A binder at this site on a MarR family protein from Lactobacillales had to cover aromatic and aliphatic side chains spread over several helices, while accommodating the charged and polar groups among them. Every structure and every judgment of binding here came from prediction, not measurement.

Target sequence: MSNLTQEWLNRTREQKKNLELLETRLIEESNITLNEYYVLYFLNISEEKEMRLNDLQLEIGLSQSAMSRMISRMENKNCSLIERHCCMTDRRGIYIGITKSGFLKLKSSQKIVDSIVRKFLN

Starting minibinder: MSPEDRLRAALVQLDLAFMRLMRVLREGGRDPNSPEYRRRFVEALGAYQEADRRFEAALRAVERAQ

Structure prediction before any mutation:
Amino acid sequence: MSNLTQEWLNRTREQKKNLELLETRLIEESNITLNEYYVLYFLNISEEKEMRLNDLQLEIGLSQSAMSRMISRMENKNCSLIERHCCMTDRRGIYIGITKSGFLKLKSSQKIVDSIVRKFLN
Amino acid sequence: MSPEDRLRAALVQLDLAFMRLMRVLREGGRDPNSPEYRRRFVEALGAYQEADRRFEAALRAVERAQ
Repeated sequence: MSNLTQEWLNRTREQKKNLELLETRLIEESNITLNEYYVLYFLNISEEKEMRLNDLQLEIGLSQSAMSRMISRMENKNCSLIERHCCMTDRRGIYIGITKSGFLKLKSSQKIVDSIVRKFLN
Repeated sequence: MSPEDRLRAALVQLDLAFMRLMRVLREGGRDPNSPEYRRRFVEALGAYQEADRRFEAALRAVERAQ
């Protein structure tokens, strides 16, 4: 195994552990995964509080099928976190928008994420 | 951007770069010596390392602001 491979293995072990802990705590305390949190994050920073589904998929980096399943789960939570639109002004695109419930979930989740992430250096 | 906003952005980029690196590793298992695999690995590793440096800097900036 090359020296470069060994170095990256050492560096990624701690990150993998930290990210797994973060997701475990996020699921426990907020009932969303990290990818769901990233969906809400990207929608919130967008100018219109919505994005074309294809653009959101590129940011997240999931397959089309995995993305579709995740979006459906987020729409079908007890309070829908996002909503899809067949936009009247862009008939060829599907847009995903963040709901009020999604914004509140993002903000509460950000507190959890911030608290845990600050511990990564210690 | 606030230090907190920078940290949030840096975390997202770190995790996405990490997931991309893991994907390259899974795909390269069939031919780990191919030039294409090695190029993709070096590129993904570099992006991950840069994201990690930015994440650490963002976290330290939040600590200093407290």

The 66-residue binder laid two helices across the target, from Trp8 to the region around Val117 and Arg118. Every mutation was made in the binder, on the running best.

The first design changed arginine 8 to methionine and leucine 21 to proline. Arg8 had touched target Gln110 and formed a salt bridge with Asp114; Leu21 had grazed target Trp8. The binder bearing both was predicted to underperform the running best badly. No reliable pose emerged, plausibly because methionine lacked the charge and proline disrupted the helix.

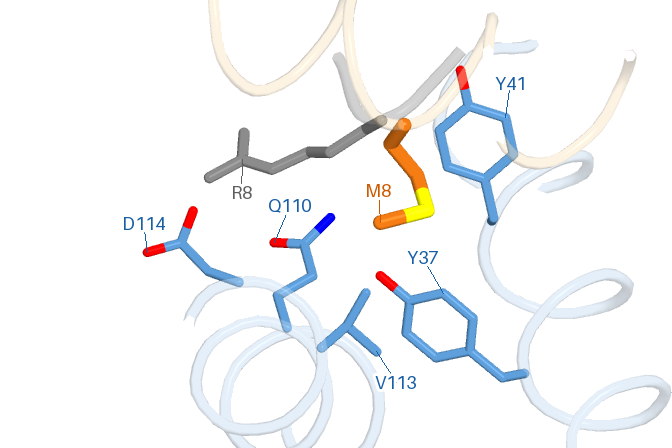
Arginine 8 to methionine near target Gln110 and Asp114, with the old side chain gray, the new one orange and target residues blue. Only one of the repeated predictions is pictured each time, with dashes for its possible hydrogen bonds; only those that persist from model to model count as bonds in the text.

Next came valine 12 to proline and leucine 45 to glutamate. Val12 had rested against target Tyr38, Tyr41 and Phe42, and Leu45 against target Trp8. The computed verdict was a loss. The binder sat differently, with neither new residue in steady contact. Proline may have distorted the first helix, and a carboxylate may have suited the indole poorly.

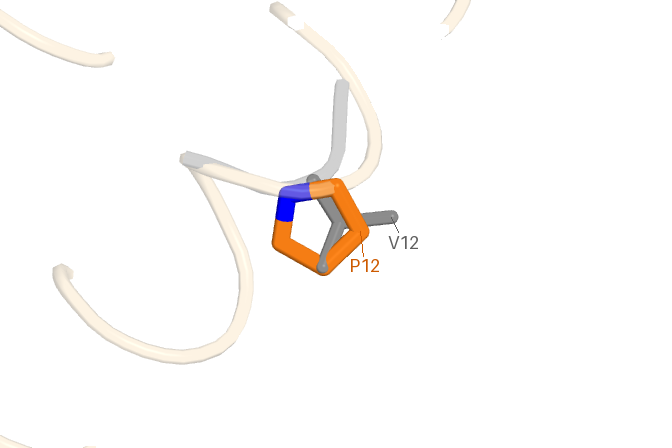
Valine 12 to proline, with the old binder laid onto the new pose and no target residue close enough to draw.

Aspartate 15 to asparagine was paired with arginine 23 to lysine. Asp15 had contacted target Leu19 and hydrogen-bonded to Tyr38, while Arg23 had brushed target Gly61. Predicted affinity worsened sharply. The binder could not be placed confidently, so no contacts explained why such conservative mutations cost so much.

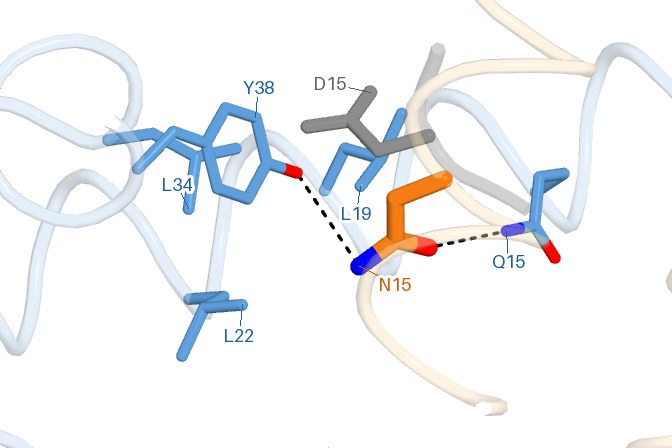
Aspartate 15 to asparagine near target Gln15, Leu19 and Tyr38.

Another design took arginine 23 to asparagine and valine 62 to tryptophan, where the originals had skimmed target Gly61 and leaned on target Arg118, respectively. In the model, it seemed to bind far less strongly than the running best. Its pose was uncertain; tryptophan may have been too bulky, or asparagine too short.

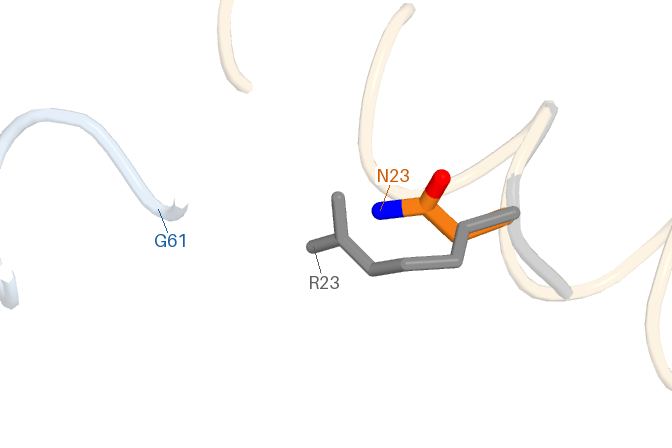
Arginine 23 to asparagine near target Gly61, overlaid on the earlier pose.

Arginine 8 to lysine and tyrosine 48 to arginine altered the partners of target Asp114 and Thr12, respectively. This binder was predicted to fall far short of the running best and had no dependable pose. Lysine kept the charge but perhaps not arginine's hydrogen-bonding geometry, although losing the tyrosine ring could equally have mattered.

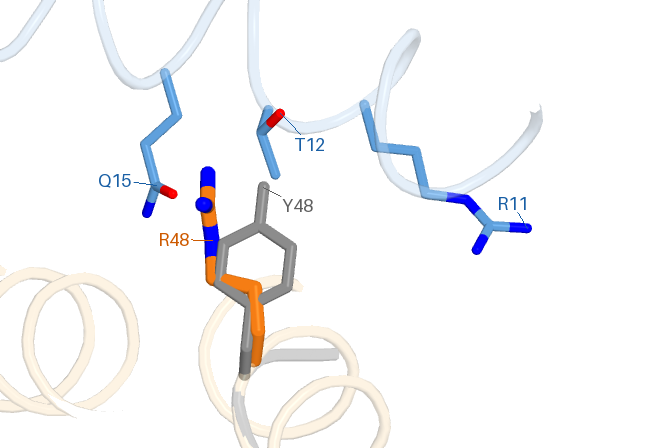
Tyrosine 48 to arginine near target Arg11, Thr12 and Gln15, overlaid on the earlier pose.

Aspartate 15 to isoleucine came with leucine 59 to glycine. Asp15 had bonded to target Tyr38, and Leu59 had covered target Val117, Arg118, Phe120 and Leu121. The modelled verdict was a large loss, with no trustworthy placement. Isoleucine could not supply the hydrogen bond, and glycine probably both removed packing and loosened the second helix.

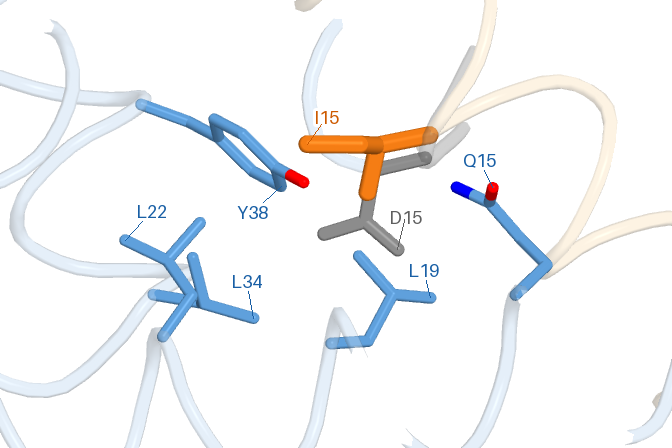
Aspartate 15 to isoleucine near target Leu19, Leu22 and Tyr38.

The next design changed arginine 8 to leucine and leucine 25 to isoleucine. The former had engaged target Gln110 and Asp114, the latter target Trp8. Computed affinity dropped steeply, and the pose was unresolved. The missing salt bridge was a likely contributor, though isoleucine's branching near the backbone could also have hurt.

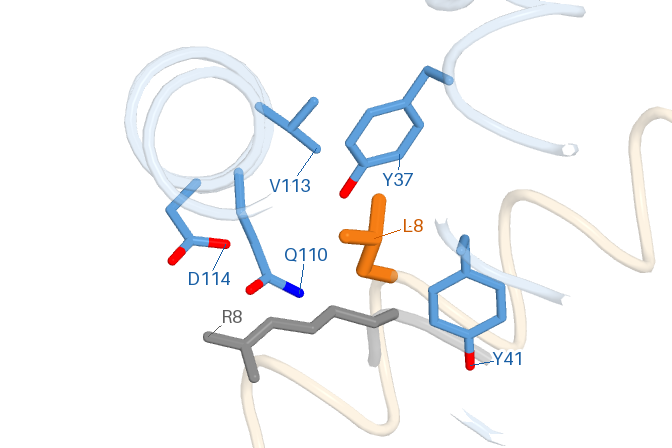
Arginine 8 to leucine near target Tyr41, Gln110 and Asp114.

Methionine 22 to glutamate accompanied leucine 59 to arginine. Met22 had lacked a steady partner, whereas Leu59 had lain on the target patch around Val117 and Phe120. The prediction suggested much weaker binding than the running best. Glu22 formed a salt bridge with target Lys16, and binder Asp15 and Met19 gained contacts with target Gln15 and Tyr38, respectively. However, Arg59 retained only target Leu121, and binder Glu4, Leu11 and Phe55 lost target Arg118, Leu22 and Val117, respectively. A positive charge near Arg118 may have unsettled that end of the interface.

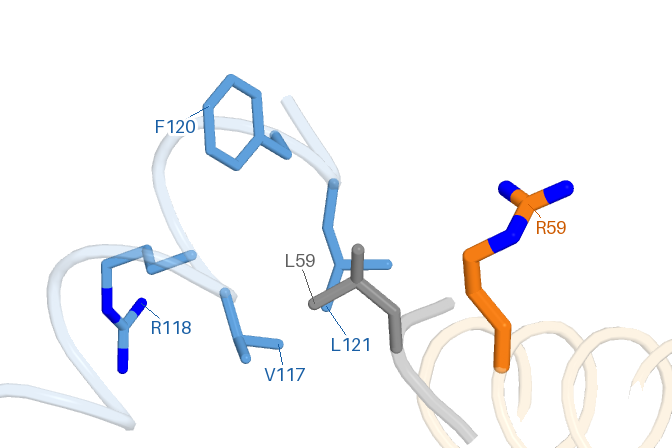
Leucine 59 to arginine near target Val117, Arg118, Phe120 and Leu121.

Arginine 20 to lysine was combined with leucine 45 to glutamine. Arg20 had made no lasting contact, and Leu45 had touched target Trp8. This binder was predicted to outperform the running best, and both mutations were carried forward. Lys20 stayed unengaged, Gln45 still lay against Trp8, and binder Leu21 now settled against that ring too. A neutral amide may have suited a partly exposed indole, but neither mutation was tested alone.

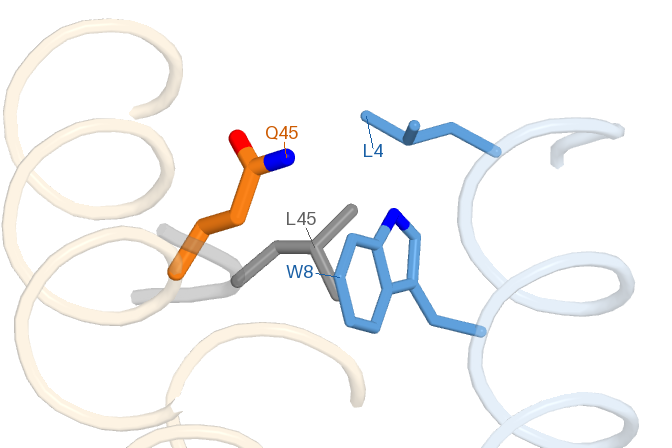
Leucine 45 to glutamine near target Leu4 and Trp8.

Then came aspartate 15 to phenylalanine and tyrosine 48 to leucine. Asp15 had met target Leu19 and Tyr38; Tyr48 had rested on target Trp8. The predicted verdict was a heavy loss. No convincing pose remained, possibly because a bulky ring replaced a small hydrogen-bond acceptor while leucine offered less reach than tyrosine.

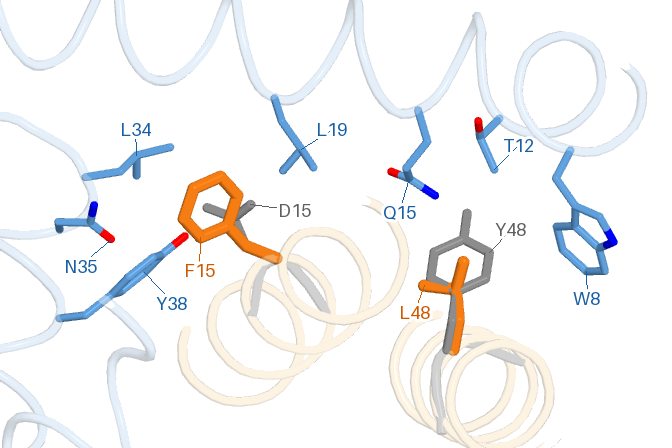
Aspartate 15 to phenylalanine and tyrosine 48 to leucine near target Trp8, Leu19 and Tyr38, overlaid on the earlier pose.

Valine 62 to tryptophan and glutamine 66 to aspartate changed the binder's C-terminal end, where both residues had only grazed target Arg118. Expected affinity worsened greatly, leaving no secure pose. Those faint contacts hardly explained it, though a second failure involving Trp62 cast suspicion on its bulk.

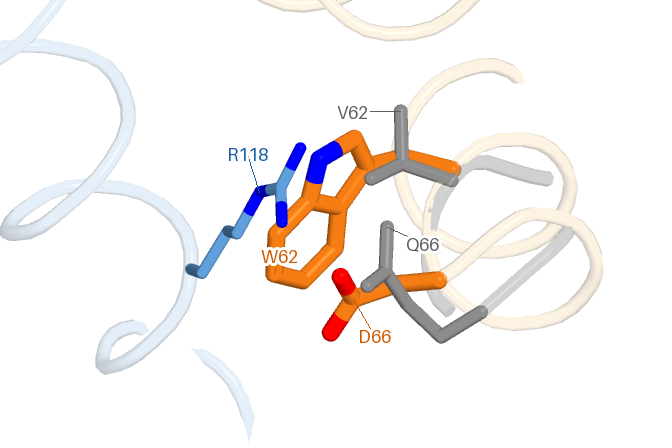
Valine 62 to tryptophan and glutamine 66 to aspartate near target Arg118, overlaid on the earlier pose.

In the second helix, glutamine 49 to aspartate joined aspartate 52 to histidine. Gln49 had contacted target Trp8, and Asp52 had hydrogen-bonded to target Gln15. As modelled, the variant seemed to bind much less strongly than the running best. Asp49 paired with target Arg11, His52 found no stable partner, and binder Leu11 lost target Leu22. The new salt bridge apparently could not repay the lost packing and hydrogen bond.

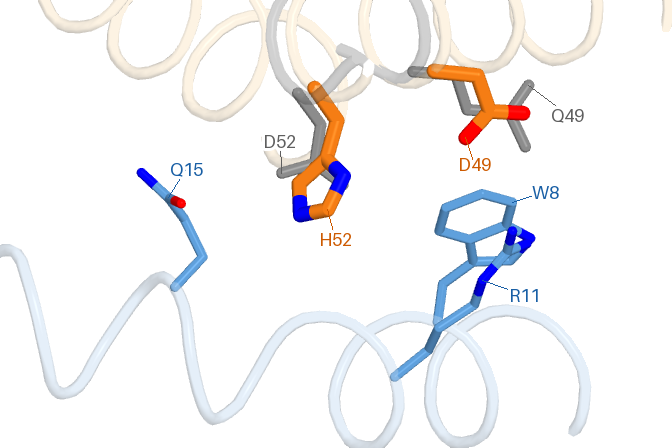
Glutamine 49 to aspartate and aspartate 52 to histidine near target Trp8, Arg11 and Gln15.

Glutamine 45 to leucine and aspartate 52 to alanine replaced partners of target Trp8 and Gln15, respectively. The resulting binder was predicted to trail the running best by a wide margin, and its placement was unclear. Since the starting design had docked with Leu45, losing Asp52 was the likelier cause, though the reversion may have contributed.

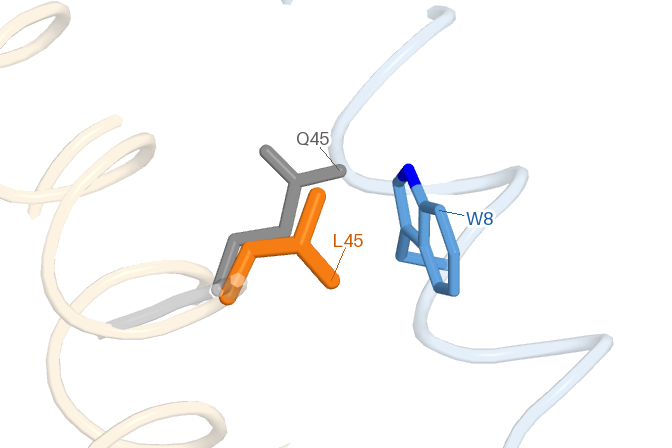
Glutamine 45 to leucine beside target Trp8.

Methionine 19 to threonine came with glutamate 63 to arginine. Met19 had brushed target Asn35, and Glu63 had lightly touched target Arg118 and Leu121. The computed verdict was a gain, and both mutations were kept. Thr19 made no steady contact, while Arg63 hydrogen-bonded to the backbone of target Arg118 and Phe120; binder Leu59 lost target Leu121. Arginine plausibly satisfied exposed carbonyls where the target helix ended, although threonine's share could not be separated.

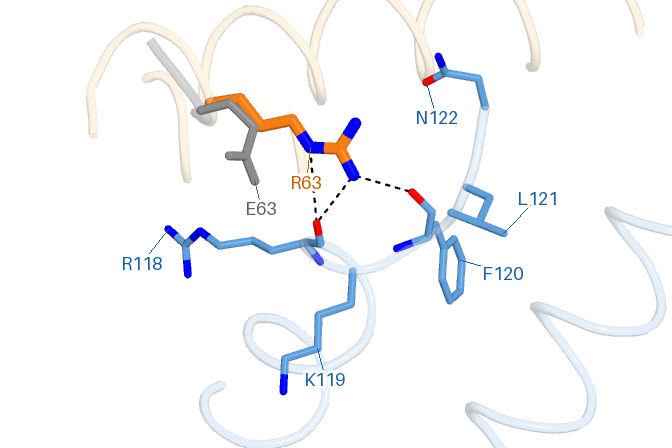
Glutamate 63 to arginine near target Arg118, Phe120 and Leu121.

Aspartate 15 to asparagine was next paired with tyrosine 48 to histidine. Asp15 had engaged target Leu19 and Tyr38, and Tyr48 target Trp8 and Thr12. Predicted affinity worsened. In a shifted pose, Asn15 kept Leu19 but lost Tyr38, and His48 hydrogen-bonded to target Gln15. Binder Leu59 and Val62 gained packing around target Leu121, but binder Glu4 lost its salt bridge and Leu11 left target Leu22 and Val117. Asparagine, a weaker acceptor, may have anchored the helix less well.

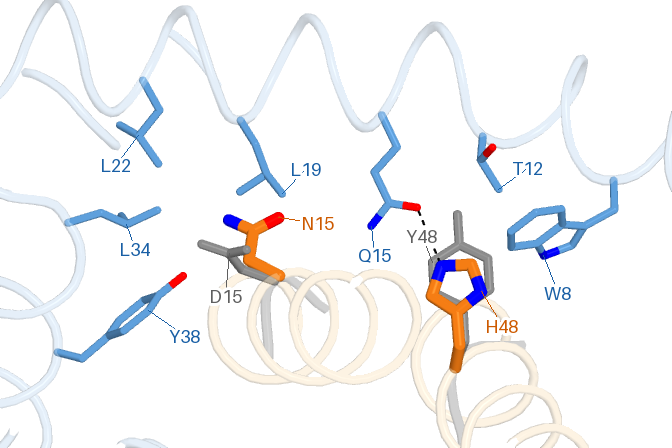
Aspartate 15 to asparagine and tyrosine 48 to histidine near target Trp8, Gln15 and Tyr38.

Glutamate 4 to tyrosine accompanied phenylalanine 55 to tyrosine. Glu4 had formed a salt bridge with target Arg118, and Phe55 had nestled against target Val117 and Phe120. The variant was expected to bind far less strongly than the running best. No firm pose emerged; losing the ion pair or burying a hydroxyl could have been responsible.

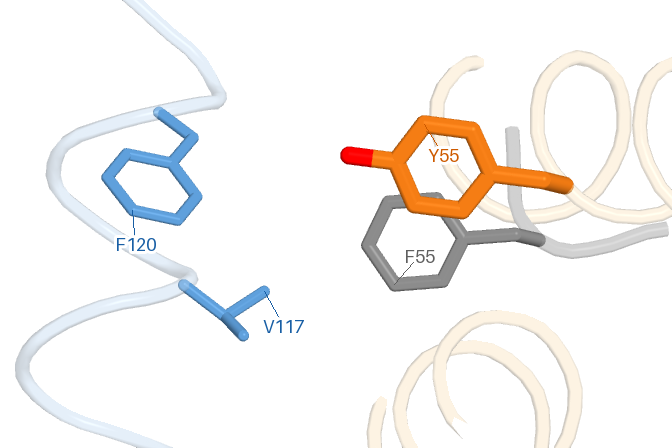
Phenylalanine 55 to tyrosine near target Val117 and Phe120.

Arginine 8 to threonine was combined with arginine 63 to phenylalanine. Arg8 had held target Gln110 and Asp114, and Arg63 the target backbone at Arg118 and Phe120. This binder was predicted to underperform the running best severely and lacked a credible pose. Presumably neither replacement could reproduce arginine's long polar reach.

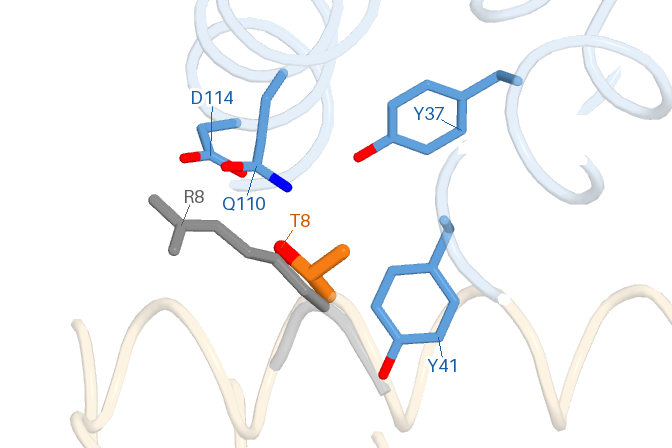
Arginine 8 to threonine near target Gln110 and Asp114, overlaid on the earlier pose.

The best design overall carried methionine 19 to threonine, arginine 20 to lysine, leucine 45 to glutamine and glutamate 63 to arginine. It was predicted to be far better than the start, with a confidently modelled interface.

Final sequence: MSPEDRLRAALVQLDLAFTKLMRVLREGGRDPNSPEYRRRFVEAQGAYQEADRRFEAALRAVRRAQ

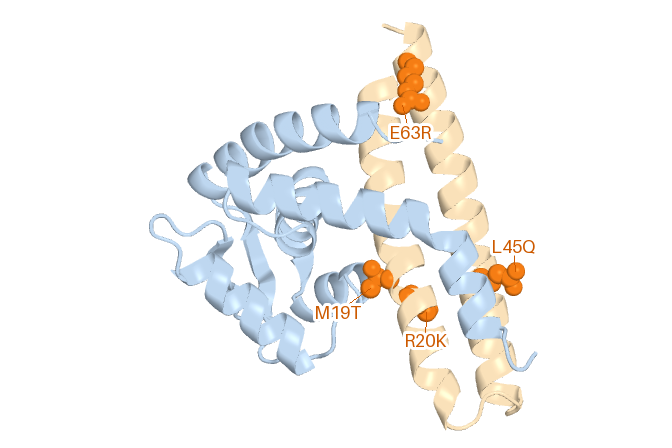
The final complex, with the target pale blue, the binder pale orange and side chains differing from the start as orange spheres.

Because mutations came in pairs, preferences at single positions remained inferences. The predictions favored a binder with precise polar anchors: Arg8 for target Asp114, Asp15 for target Tyr38, Asp52 for target Gln15, and Glu4 and Arg63 for the side chain and backbone of target Arg118. They also favored uncharged cover for target Trp8, from binder Leu21, Leu25, Phe41, Gln45, Tyr48 and Gln49. Nonpolar binder residues carried much of the rest, with Val12 and Leu16 on target Tyr38 and Phe42, Phe18 on target Leu19, and Leu7, Leu11 and Phe55 on target Val117. The predictions disfavored designs that put proline or glycine in the helices, replaced binder Arg8, Asp15, Tyr48 or Asp52, placed tryptophan at position 62, or traded established packing for a new salt bridge.